Researcher: The target is the ferric-dicitrate binding protein FerR from Cytophagia: MNYLNFNVEDFLLDQKFLDWVKRGQDDSFWQEFQLKFPEKKAEMEKARIVILAGSGLSYTEPGQEVRNAMWENIQAQMNDETRETKPGKMILFRNWRWAAAAVLLAGCIIGWQLKINWGSTDKVTYENLISYAQTSSFVEKVNDSEKPLLINLPDGSSVLLQKAGKLSYDTKMFGGEKREVYLSGEAFFEVTKNPAKPFFVYANELITKVLGTSFTVKAFPDEKQIEVLVKTGRVSVFTRKDPFKNRKLSNRELEGIVLAPNQQITLERTELRLSRSLVQEPQMLTMAAQQFSFDFDDAPAAKVIDLIEKAYGVDIIYDEDLLANCKLTAHLNDEPLNDKIRLICEGLEAHYEIIDAQIVITSKGCGR

The starting minibinder is: MSEYFEFLLETARKALKKLRDALEKGKINNVEYHFAFKRLEEIFMSAVFTGEEKTIIRDIVDKELEKFLENRRKK

Computed backbone of the complex, before any changes:
């Protein structure tokens, strides 16, 4: 490794550097390197601070103070790195009282903004959303029964509203530039394809944008999580606090986090954290069930994997060179996706993980 | 936007670009790319604390992941 040519981003990508920062591995090497090449110390410390910013930190306050102090130290070292004499540290410390005051004032302003919101519930509710949307043509559908309620929208889309669910929309405004509905509870949407008039579901803090898809939204008012599950097409999601919300609401493109069939997103409402995964029981895409057979006799592993990717619309990531000579004999018809993947990995002596809705297969290869 | 966040944002763009370039040059494979990508995502998402900062970093990260996935699908 030629660490002399590393920038901050290169240190973040280096596994040995990460192992040193997180676990102290090879500490003598890194200590000697810093002594031999002090010009790299500032870049290494910047990378170290980024790596440690969330590491070992709880939801408590000490992490932010430590992080800010570390960052100020790095900025000072960066400014002093090219000079031999640094007695000005003491003189600059006098001037730092004004810089520290400016930082304290900025921190106080940020803290007051956070504390202004601290004593209130920042939850966005269905009732809050519809209070702003009221018009003379506003309609609300409520499912008071134990059976799902089918709602036909003016554009030909349909909504299957589960028990205790509420759905609202403006019957006249629905045909304008956008198609907008407000949801409380759980509903399955079959949205008519019309890219010229994007379809939005407002469900608590989450905004779901589609052009013509089938998907489920679960947004019960008292639950800590909101879920979106995609059956067909593509779905974009963002929150009401998205800094690009106005652009995403006004254009006809799917931006940001985009979900494909068999994917789901979960919004944790307190921190507005989005997590993408596969749905619990992925289904074959409608046309794949009639076109594909999963009977393999000494078939190349890459072909088996590619067929499954296409049949389910999922992403399976593997080292193509390692698996190039692998062959599989298996009968996977009627097996659920998870079982198909498990059986393939057993046949390849491989492991898999599902990370961010992607299936990642690791293997040592097949003997060549 | 703080100077720390501007530094973080530029560092994220550069790190993701270098990772993409390494994949395109054949220096790393798809599995190595994905593990390194998810590690960078965890690092950058853990280094921001406001909802606004998290959203901005999330958009950059997700846009880059989608490019990788689309390029794989075109094979």
């Amino acid at each position: 490794m030629n660490y002399l040519n590393f920038n901050v981003e290169d240190f973040l990508l280096d596994q040995k550097f990460l192992d040193w920062v997180k676990r102290g591995q090879d500490d003598s090497f890194w200590q000697e390197f810093q002594l031999k090449f002090p010009e790299k110390k500032a870049e290494m410390e910047k990378a170290r601070i980024v790596i440690l910013a969330g590491s070992g930190l709880s939801y408590t306050e000490p992490g932010q103070e430590v992080r800010n102090a570390m960052w100020e130290n790095i900025q000072a070292q960066m400014n002093d790195e090219t000079r031999e004499t640094k007695p000005g540290k003491m003189i600059l410390f006098r001037n730092w009282r004004w810089a520290a005051a400016a930082v304290l004032l900025a921190g106080c302003i940020i803290g007051w903004q956070l504390k202004i919101n601290w004593g209130s519930t920042d939850k966005v509710t269905y009732e809050n959303l519809i209070s702003y949307a009221q018009t003379s043509s506003f309609v609300e559908k409520v499912n008071d029964s134990e059976k799902p309620l089918l709602i036909n929208l003016p554009d030909g889309s349909s909504v299957l509203l589960q028990k205790a669910g509420k759905l609202s929309y403006d019957t006249k405004m629905f045909g304008g530039e956008k198609r907008e509905v407000y949801l409380s509870g759980e509903a399955f949407f079959e949205v008519t394809k019309n890219p010229a008039k994007p379809f939005f579901v407002y469900a608590n803090e989450l905004i779901t944008k589609v052009l013509g898809t089938s998907f489920t939204v679960k947004a019960f008012p008292d639950e800590k999580q909101i879920e979106v599950l995609v059956k067909t097409g593509r779905v974009s999601v963002f929150t009401r606090k998205d800094p690009f919300k106005n652009r995403k609401l006004s254009n006809r493109e799917l931006e940001g986090i985009v979900l494909a069939p068999n994917q789901q997103i979960t919004l944790e409402r307190t921190e507005l954290r989005l997590s993408r995964s596969l749905v619990q029981e992925p289904q074959m895409l409608t046309m794949a069930a009639q076109q594909f057979s999963f009977d393999f006799d000494d078939a190349p592993a890459a072909k088996v994997i590619d067929l499954i990717e296409k049949a389910y619309g999922v992403d399976i990531i593997y080292d193509e060179d390692l698996l190039a000579n692998c062959k599989l004999t298996a009968h996977l018809n009627d097996e659920p996706l998870n079982d198909k993947i498990r059986l393939i990995c057993e046949g390849l002596e491989a492991h898999y993980e599902i990370i961010d809705a992607q299936i990642v297969i690791t293997s040592k290869g097949c003997g060549r | 936007m703080s100077e720390y966040f501007e530094f973080l944002l530029e560092t994220a763009r550069k790190a993701l670009k270098k990772l993409r370039d390494a994949l395109e040059k054949g220096k790393i494979n798809n599995v190595e790319y994905h593990f390194a990508f998810k590690r960078l995502e965890e690092i950058f998402m853990s280094a921001v604390f406001t909802g606004e900062e998290k959203t901005i970093i999330r958009d950059i990260v997700d846009k880059e992941l989608e490019k990788f996935l689309e390029n794989r699908r075109k094979k």

Modeller: All structures and binding effects here are computed, not measured.

Researcher: The first step is Val31Asn/Arg39Phe in the binder. Val31 sits against target Ile317, Tyr318, Asp319 and Val360, while Arg39 hydrogen-bonds to target Gln15 and touches Leu18. True or false: the binder no longer binds as well as the starting design.

Modeller: True, predicted binding is far weaker, so the starting design stays. No reliable pose emerges. Putting an amide in a greasy patch could hurt, as could removing arginine's hydrogen bond.

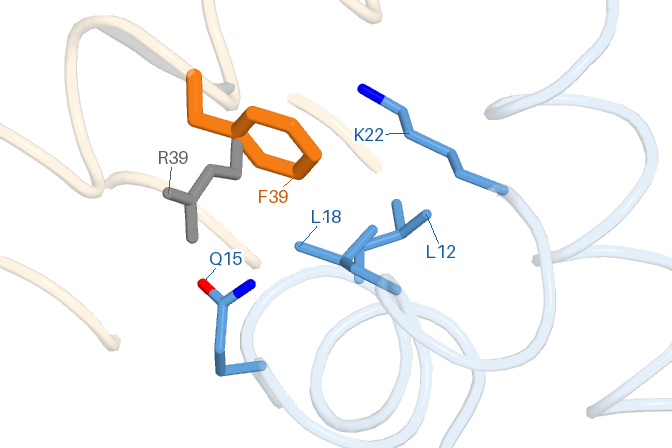
Arg39Phe is overlaid on the earlier pose, old side chain gray and new orange, with target Gln15 and Leu18 in blue. In every panel, a dashed line is a polar contact in that particular model; the description keeps to bonds found in a majority of the models.

Researcher: Binder Tyr4 grazes target Ala53, and Phe44 rests on target Leu12 and Val50. Does binding survive Tyr4Phe/Phe44Met intact?

Modeller: Yes, and it is predicted to improve, so both swaps carry forward. Phe4 nestles against target Val50, Arg67 and Trp71, while Met44 only brushes Leu12. Shedding the hydroxyl may let the ring bury itself, though neither swap is tested alone.

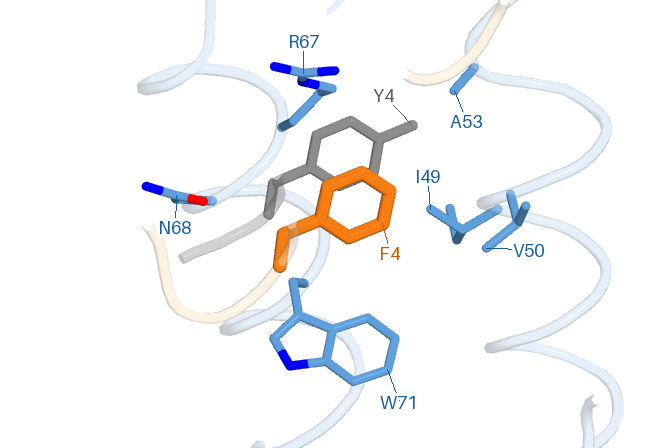
Tyr4Phe is shown with target Val50, Ala53, Arg67 and Trp71.

Researcher: Phe4Tyr/Val48Leu restores the hydroxyl to that ring and enlarges a loop valine with no stable target contact. Does it cost us any binding?

Modeller: Yes, predicted binding drops, and both swaps are discarded. Leu48 reaches target Met70, but Tyr4 loses the phenylalanine's contacts, consistent with this site preferring a nonpolar ring.

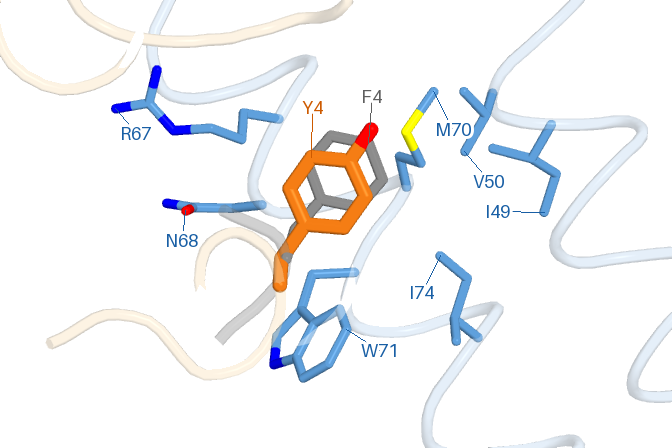
Phe4Tyr is shown with target Val50, Arg67, Met70 and Trp71.

Researcher: Binder Arg39 hydrogen-bonds to target Gln15. Glu53, in the binder's third helix, bonds to target Gln64 and forms a salt bridge with Arg67. What does Arg39Lys/Glu53Asp do to binding?

Modeller: It greatly weakens predicted binding and is dropped. There is no dependable pose. Both charges are conserved, so shorter reach or altered hydrogen-bond geometry may be responsible.

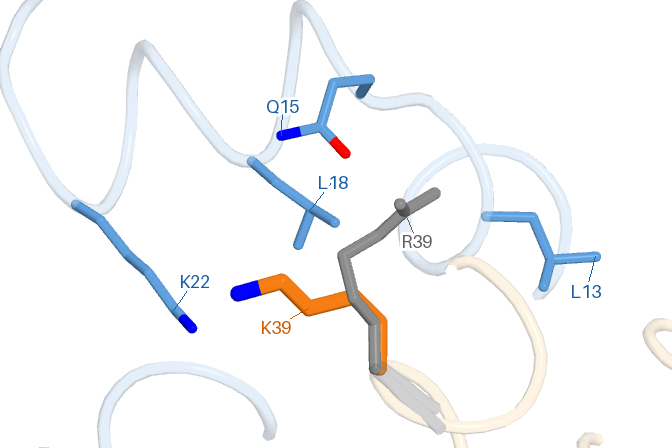
Arg39Lys is overlaid on the earlier pose near target Gln15 and Leu18.

Researcher: Binder Asp59, on the same helix as Glu53, has no lasting target contact. Does Asp59Tyr retain less affinity than the best design so far?

Modeller: Yes, it is expected to retain less, so Asp59 stays. Tyrosine finds no partner either, and the contacts leave the decline unexplained.

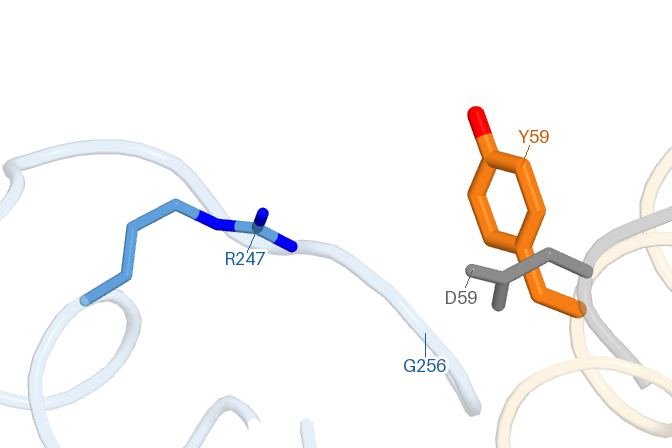
Asp59Tyr is shown with target Arg247 and Gly256.

Researcher: Binder Leu19 touches target Leu13. Binder Arg72 pairs with target Glu309 and Asp315, bonds to the Ile316 backbone and lies against Ile317. True or false: Leu19Val/Arg72Tyr binds less well than the best design so far.

Modeller: True, far less well in the prediction, and neither swap is kept. The binder's placement becomes uncertain. Tyrosine cannot replace those salt bridges, a plausible cause, although the shorter valine may contribute.

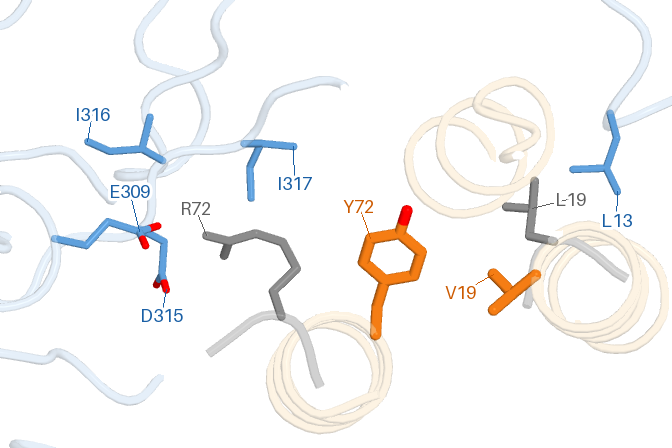
Leu19Val/Arg72Tyr is overlaid on the earlier pose with target Leu13, Glu309 and Asp315.

Researcher: Lys14, in the binder's first helix, leans on target Glu9, and Thr55, in its third, on target Phe244. Does binding survive Lys14Tyr/Thr55Gln intact?

Modeller: No, modelled binding weakens sharply, and the pair is set aside. With no trustworthy pose, losing a positive charge beside target Glu9 is only a possible explanation.

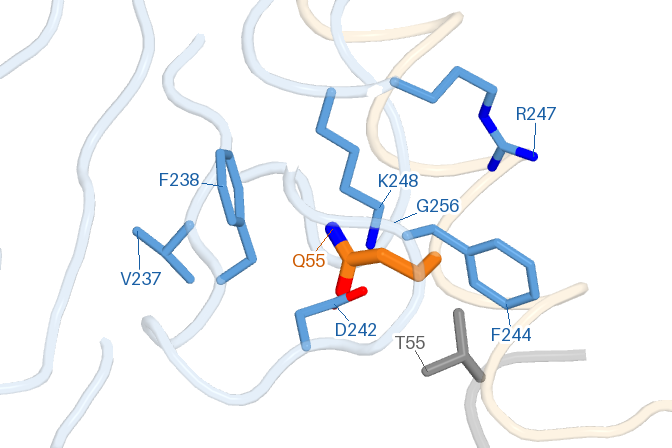
Thr55Gln is overlaid on the earlier pose near target Asp242 and Phe244.

Researcher: Phe49, in a binder loop, lies against target Arg67, while binder Leu65 skims target Arg276, Asp356 and Gln358. Does Phe49Ile/Leu65Tyr cost us anything?

Modeller: Yes, much of the predicted binding, so neither stays. Tyr65 hydrogen-bonds to target Gln358, but binder His34 loses its own bond there, and Ile49 disengages. Competition for Gln358 or losing a flat ring against arginine could each matter.

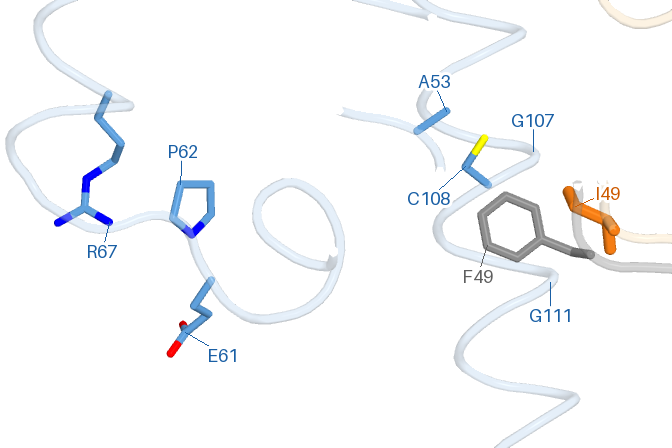
Phe49Ile is shown with target Ala53, Glu61 and Arg67.

Researcher: Binder Asn29, in a loop, hydrogen-bonds to target Asp319. His34, on the binder's second helix, touches target Ile317, Ile355 and Val360 and bonds to Gln358. What does Asn29Ser/His34Tyr do to binding?

Modeller: It strengthens predicted binding, and both swaps carry forward. Tyr34 keeps histidine's contacts and adds a hydrogen bond to the target's Ile355 backbone. Ser29 still bonds to Asp319, now joined by the backbones of binder Asn30 and Val31. Together the swaps seem to seat this helix more snugly on the target's strands.

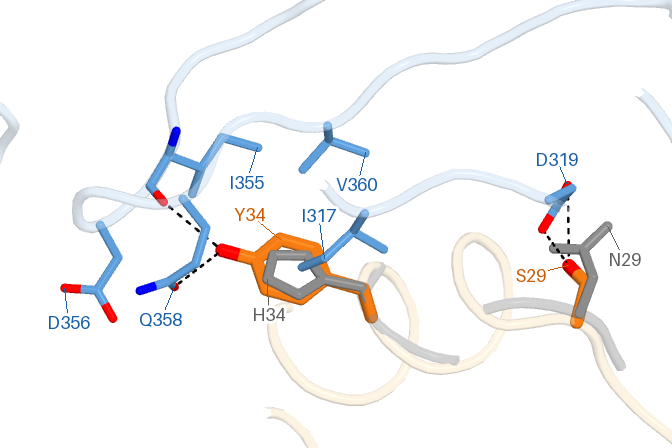
Asn29Ser/His34Tyr is shown with target Ile317, Asp319, Ile355 and Gln358.

Researcher: Binder Ser2 brushes target Gln64 and Asn68, while Lys18 touches target Glu9 and forms a salt bridge with Asp10. Does Ser2Tyr/Lys18Arg retain less affinity than the best design so far?

Modeller: No, computed affinity is about the same, and the swaps are not adopted. Arg18 pairs with both acids, while Tyr2 holds nothing. Contacts lost elsewhere may offset the added bridge.

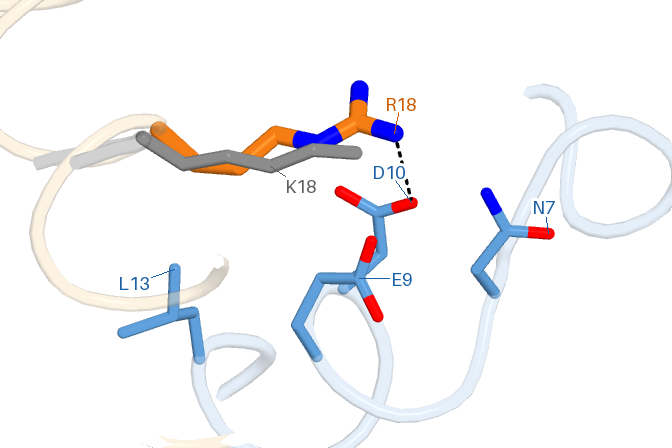
Lys18Arg is shown with target Glu9 and Asp10.

Researcher: Binder Arg39 still bonds to target Gln15, and Phe49 now lies among target Leu57, Gly63, Gln64 and Arg67. True or false: Arg39Lys/Phe49Leu no longer binds as well as the best design so far.

Modeller: True, it is predicted to bind less well and is dropped. Lys39 touches target Leu18 but lacks the Gln15 bond. Leu49 loses its hold, as does binder Phe4. Keeping only charge and greasiness appears insufficient, though the two effects cannot be separated.

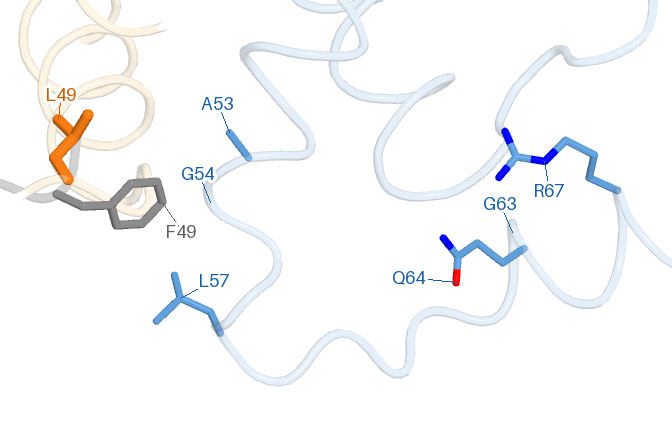
Phe49Leu is shown with target Leu57, Gly63, Gln64 and Arg67.

Researcher: Binder Phe4 contacts target Val50, Arg67 and Trp71, whereas the binder's terminal Lys75 has no regular partner. Does binding survive Phe4Gln/Lys75Ile intact?

Modeller: No, it weakens in the prediction, so neither swap stays. Neither new residue engages the target, and binder Phe49 loses some contacts. This again suggests that position 4 suits a nonpolar ring.

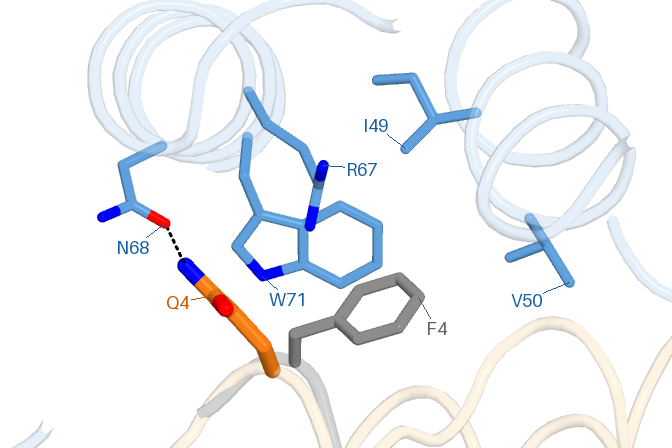
Phe4Gln is shown with target Val50, Arg67 and Trp71.

Researcher: Phe49Asp/Arg72Lys changes the ring beside target Leu57 and Arg67, and the arginine holding target Glu309, Ile316 and Ile317. Does it cost us any binding?

Modeller: Yes, the predicted loss is large, and the pair is rejected. No convincing pose remains. Aspartate lacks the ring's broad surface, and lysine lacks arginine's spread of hydrogen-bond donors, so either could be responsible.

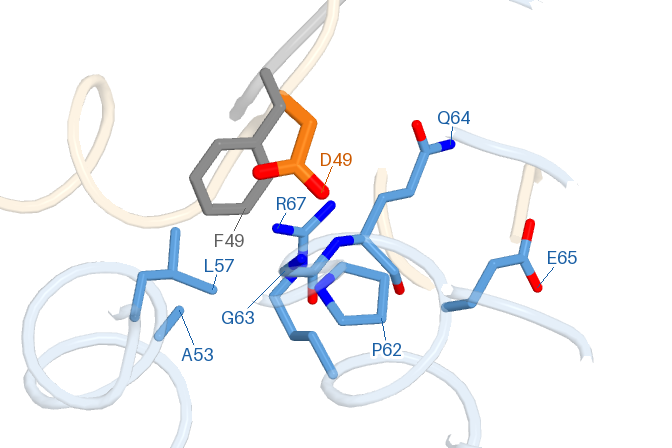
Phe49Asp is overlaid on the earlier pose near target Leu57, Gln64 and Arg67.

Researcher: Arg58, on the binder's third helix, rests against target Ile257. What does Arg58Tyr do to binding?

Modeller: It strengthens modelled binding and carries forward. Tyr58 keeps target Ile257 and also reaches Leu274. These hydrophobic neighbors probably suit an aromatic ring better than a charged side chain, and here the gain belongs to a single swap.

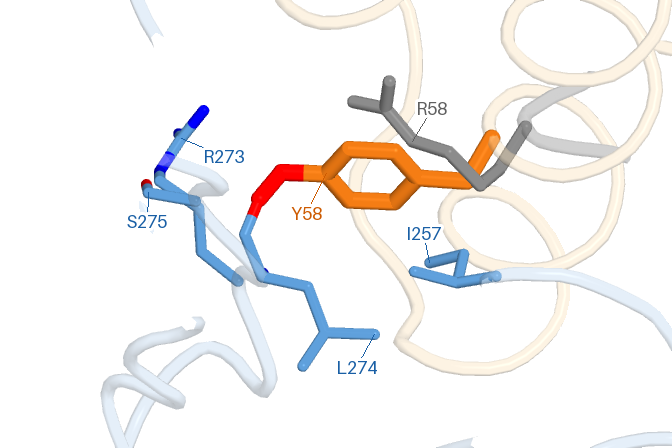
Arg58Tyr is shown with target Ile257 and Leu274.

Researcher: Binder Gly51, at the start of that helix, makes a backbone hydrogen bond to target Glu61. Does Gly51Pro retain less affinity than the best design so far?

Modeller: No, expected affinity is about the same, and glycine stays. Proline has no backbone amide hydrogen and the bond disappears, suggesting that it contributes little or that added rigidity compensates.

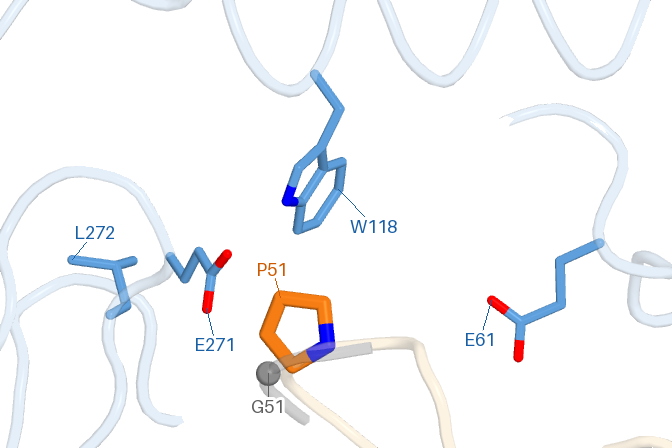
Gly51Pro is shown with target Glu61, Glu271 and Leu272.

Researcher: Binder Thr55 now touches target Asp242 and Pro243. True or false: with Thr55Leu, the binder no longer binds as well as the best design so far.

Modeller: False, it is predicted to bind about as well, though the swap is not adopted. Leu55 meets target Thr239 and Leu274 instead, apparently an even trade.

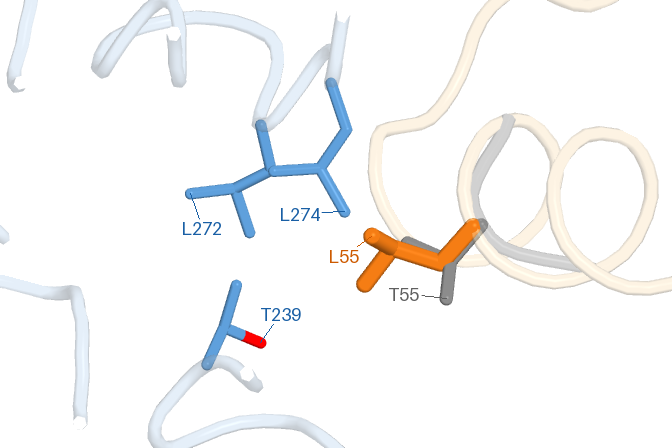
Thr55Leu is shown with target Thr239, Leu272 and Leu274, with the old binder overlaid on the new pose.

Researcher: Which design is best overall?

Modeller: The one carrying Tyr4Phe/Asn29Ser/His34Tyr/Phe44Met/Arg58Tyr, with a confidently modelled interface and far better predicted binding than the start: MSEFFEFLLETARKALKKLRDALEKGKISNVEYYFAFKRLEEIMMSAVFTGEEKTIIYDIVDKELEKFLENRRKK

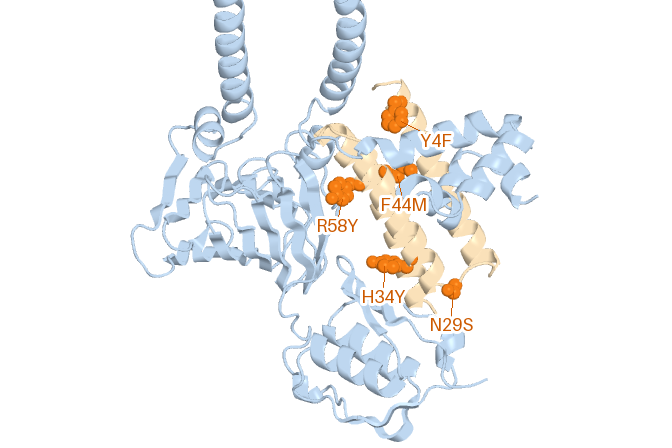
The final complex has the target in pale blue and the binder in pale orange, with changed side chains as orange spheres.

Researcher: What does this target want from a binder?

Modeller: The predictions favor aromatic rings at several sites: Phe4 against target Val50, Tyr34 on target Ile317, Ile355 and Val360, Phe49 beside target Arg67, and Tyr58 on target Ile257 and Leu274. The favored design also has a small hydrogen-bonding Ser29 and a nonpolar Val31 by target Asp319, Arg39 bonding to target Gln15, and Arg72 pairing with target Glu309 and Asp315. Positive side chains at binder positions 14 and 18 face target Glu9 and Asp10.

Proline at binder position 51 and leucine at 55 appear tolerated. The predictions argue against polar groups at 4, losing the ring at 49, tyrosine at 59, and replacing Arg39 or Arg72, even with lysine. Most of these lessons come from paired swaps, so the clearest single predicted gain is tyrosine at 58.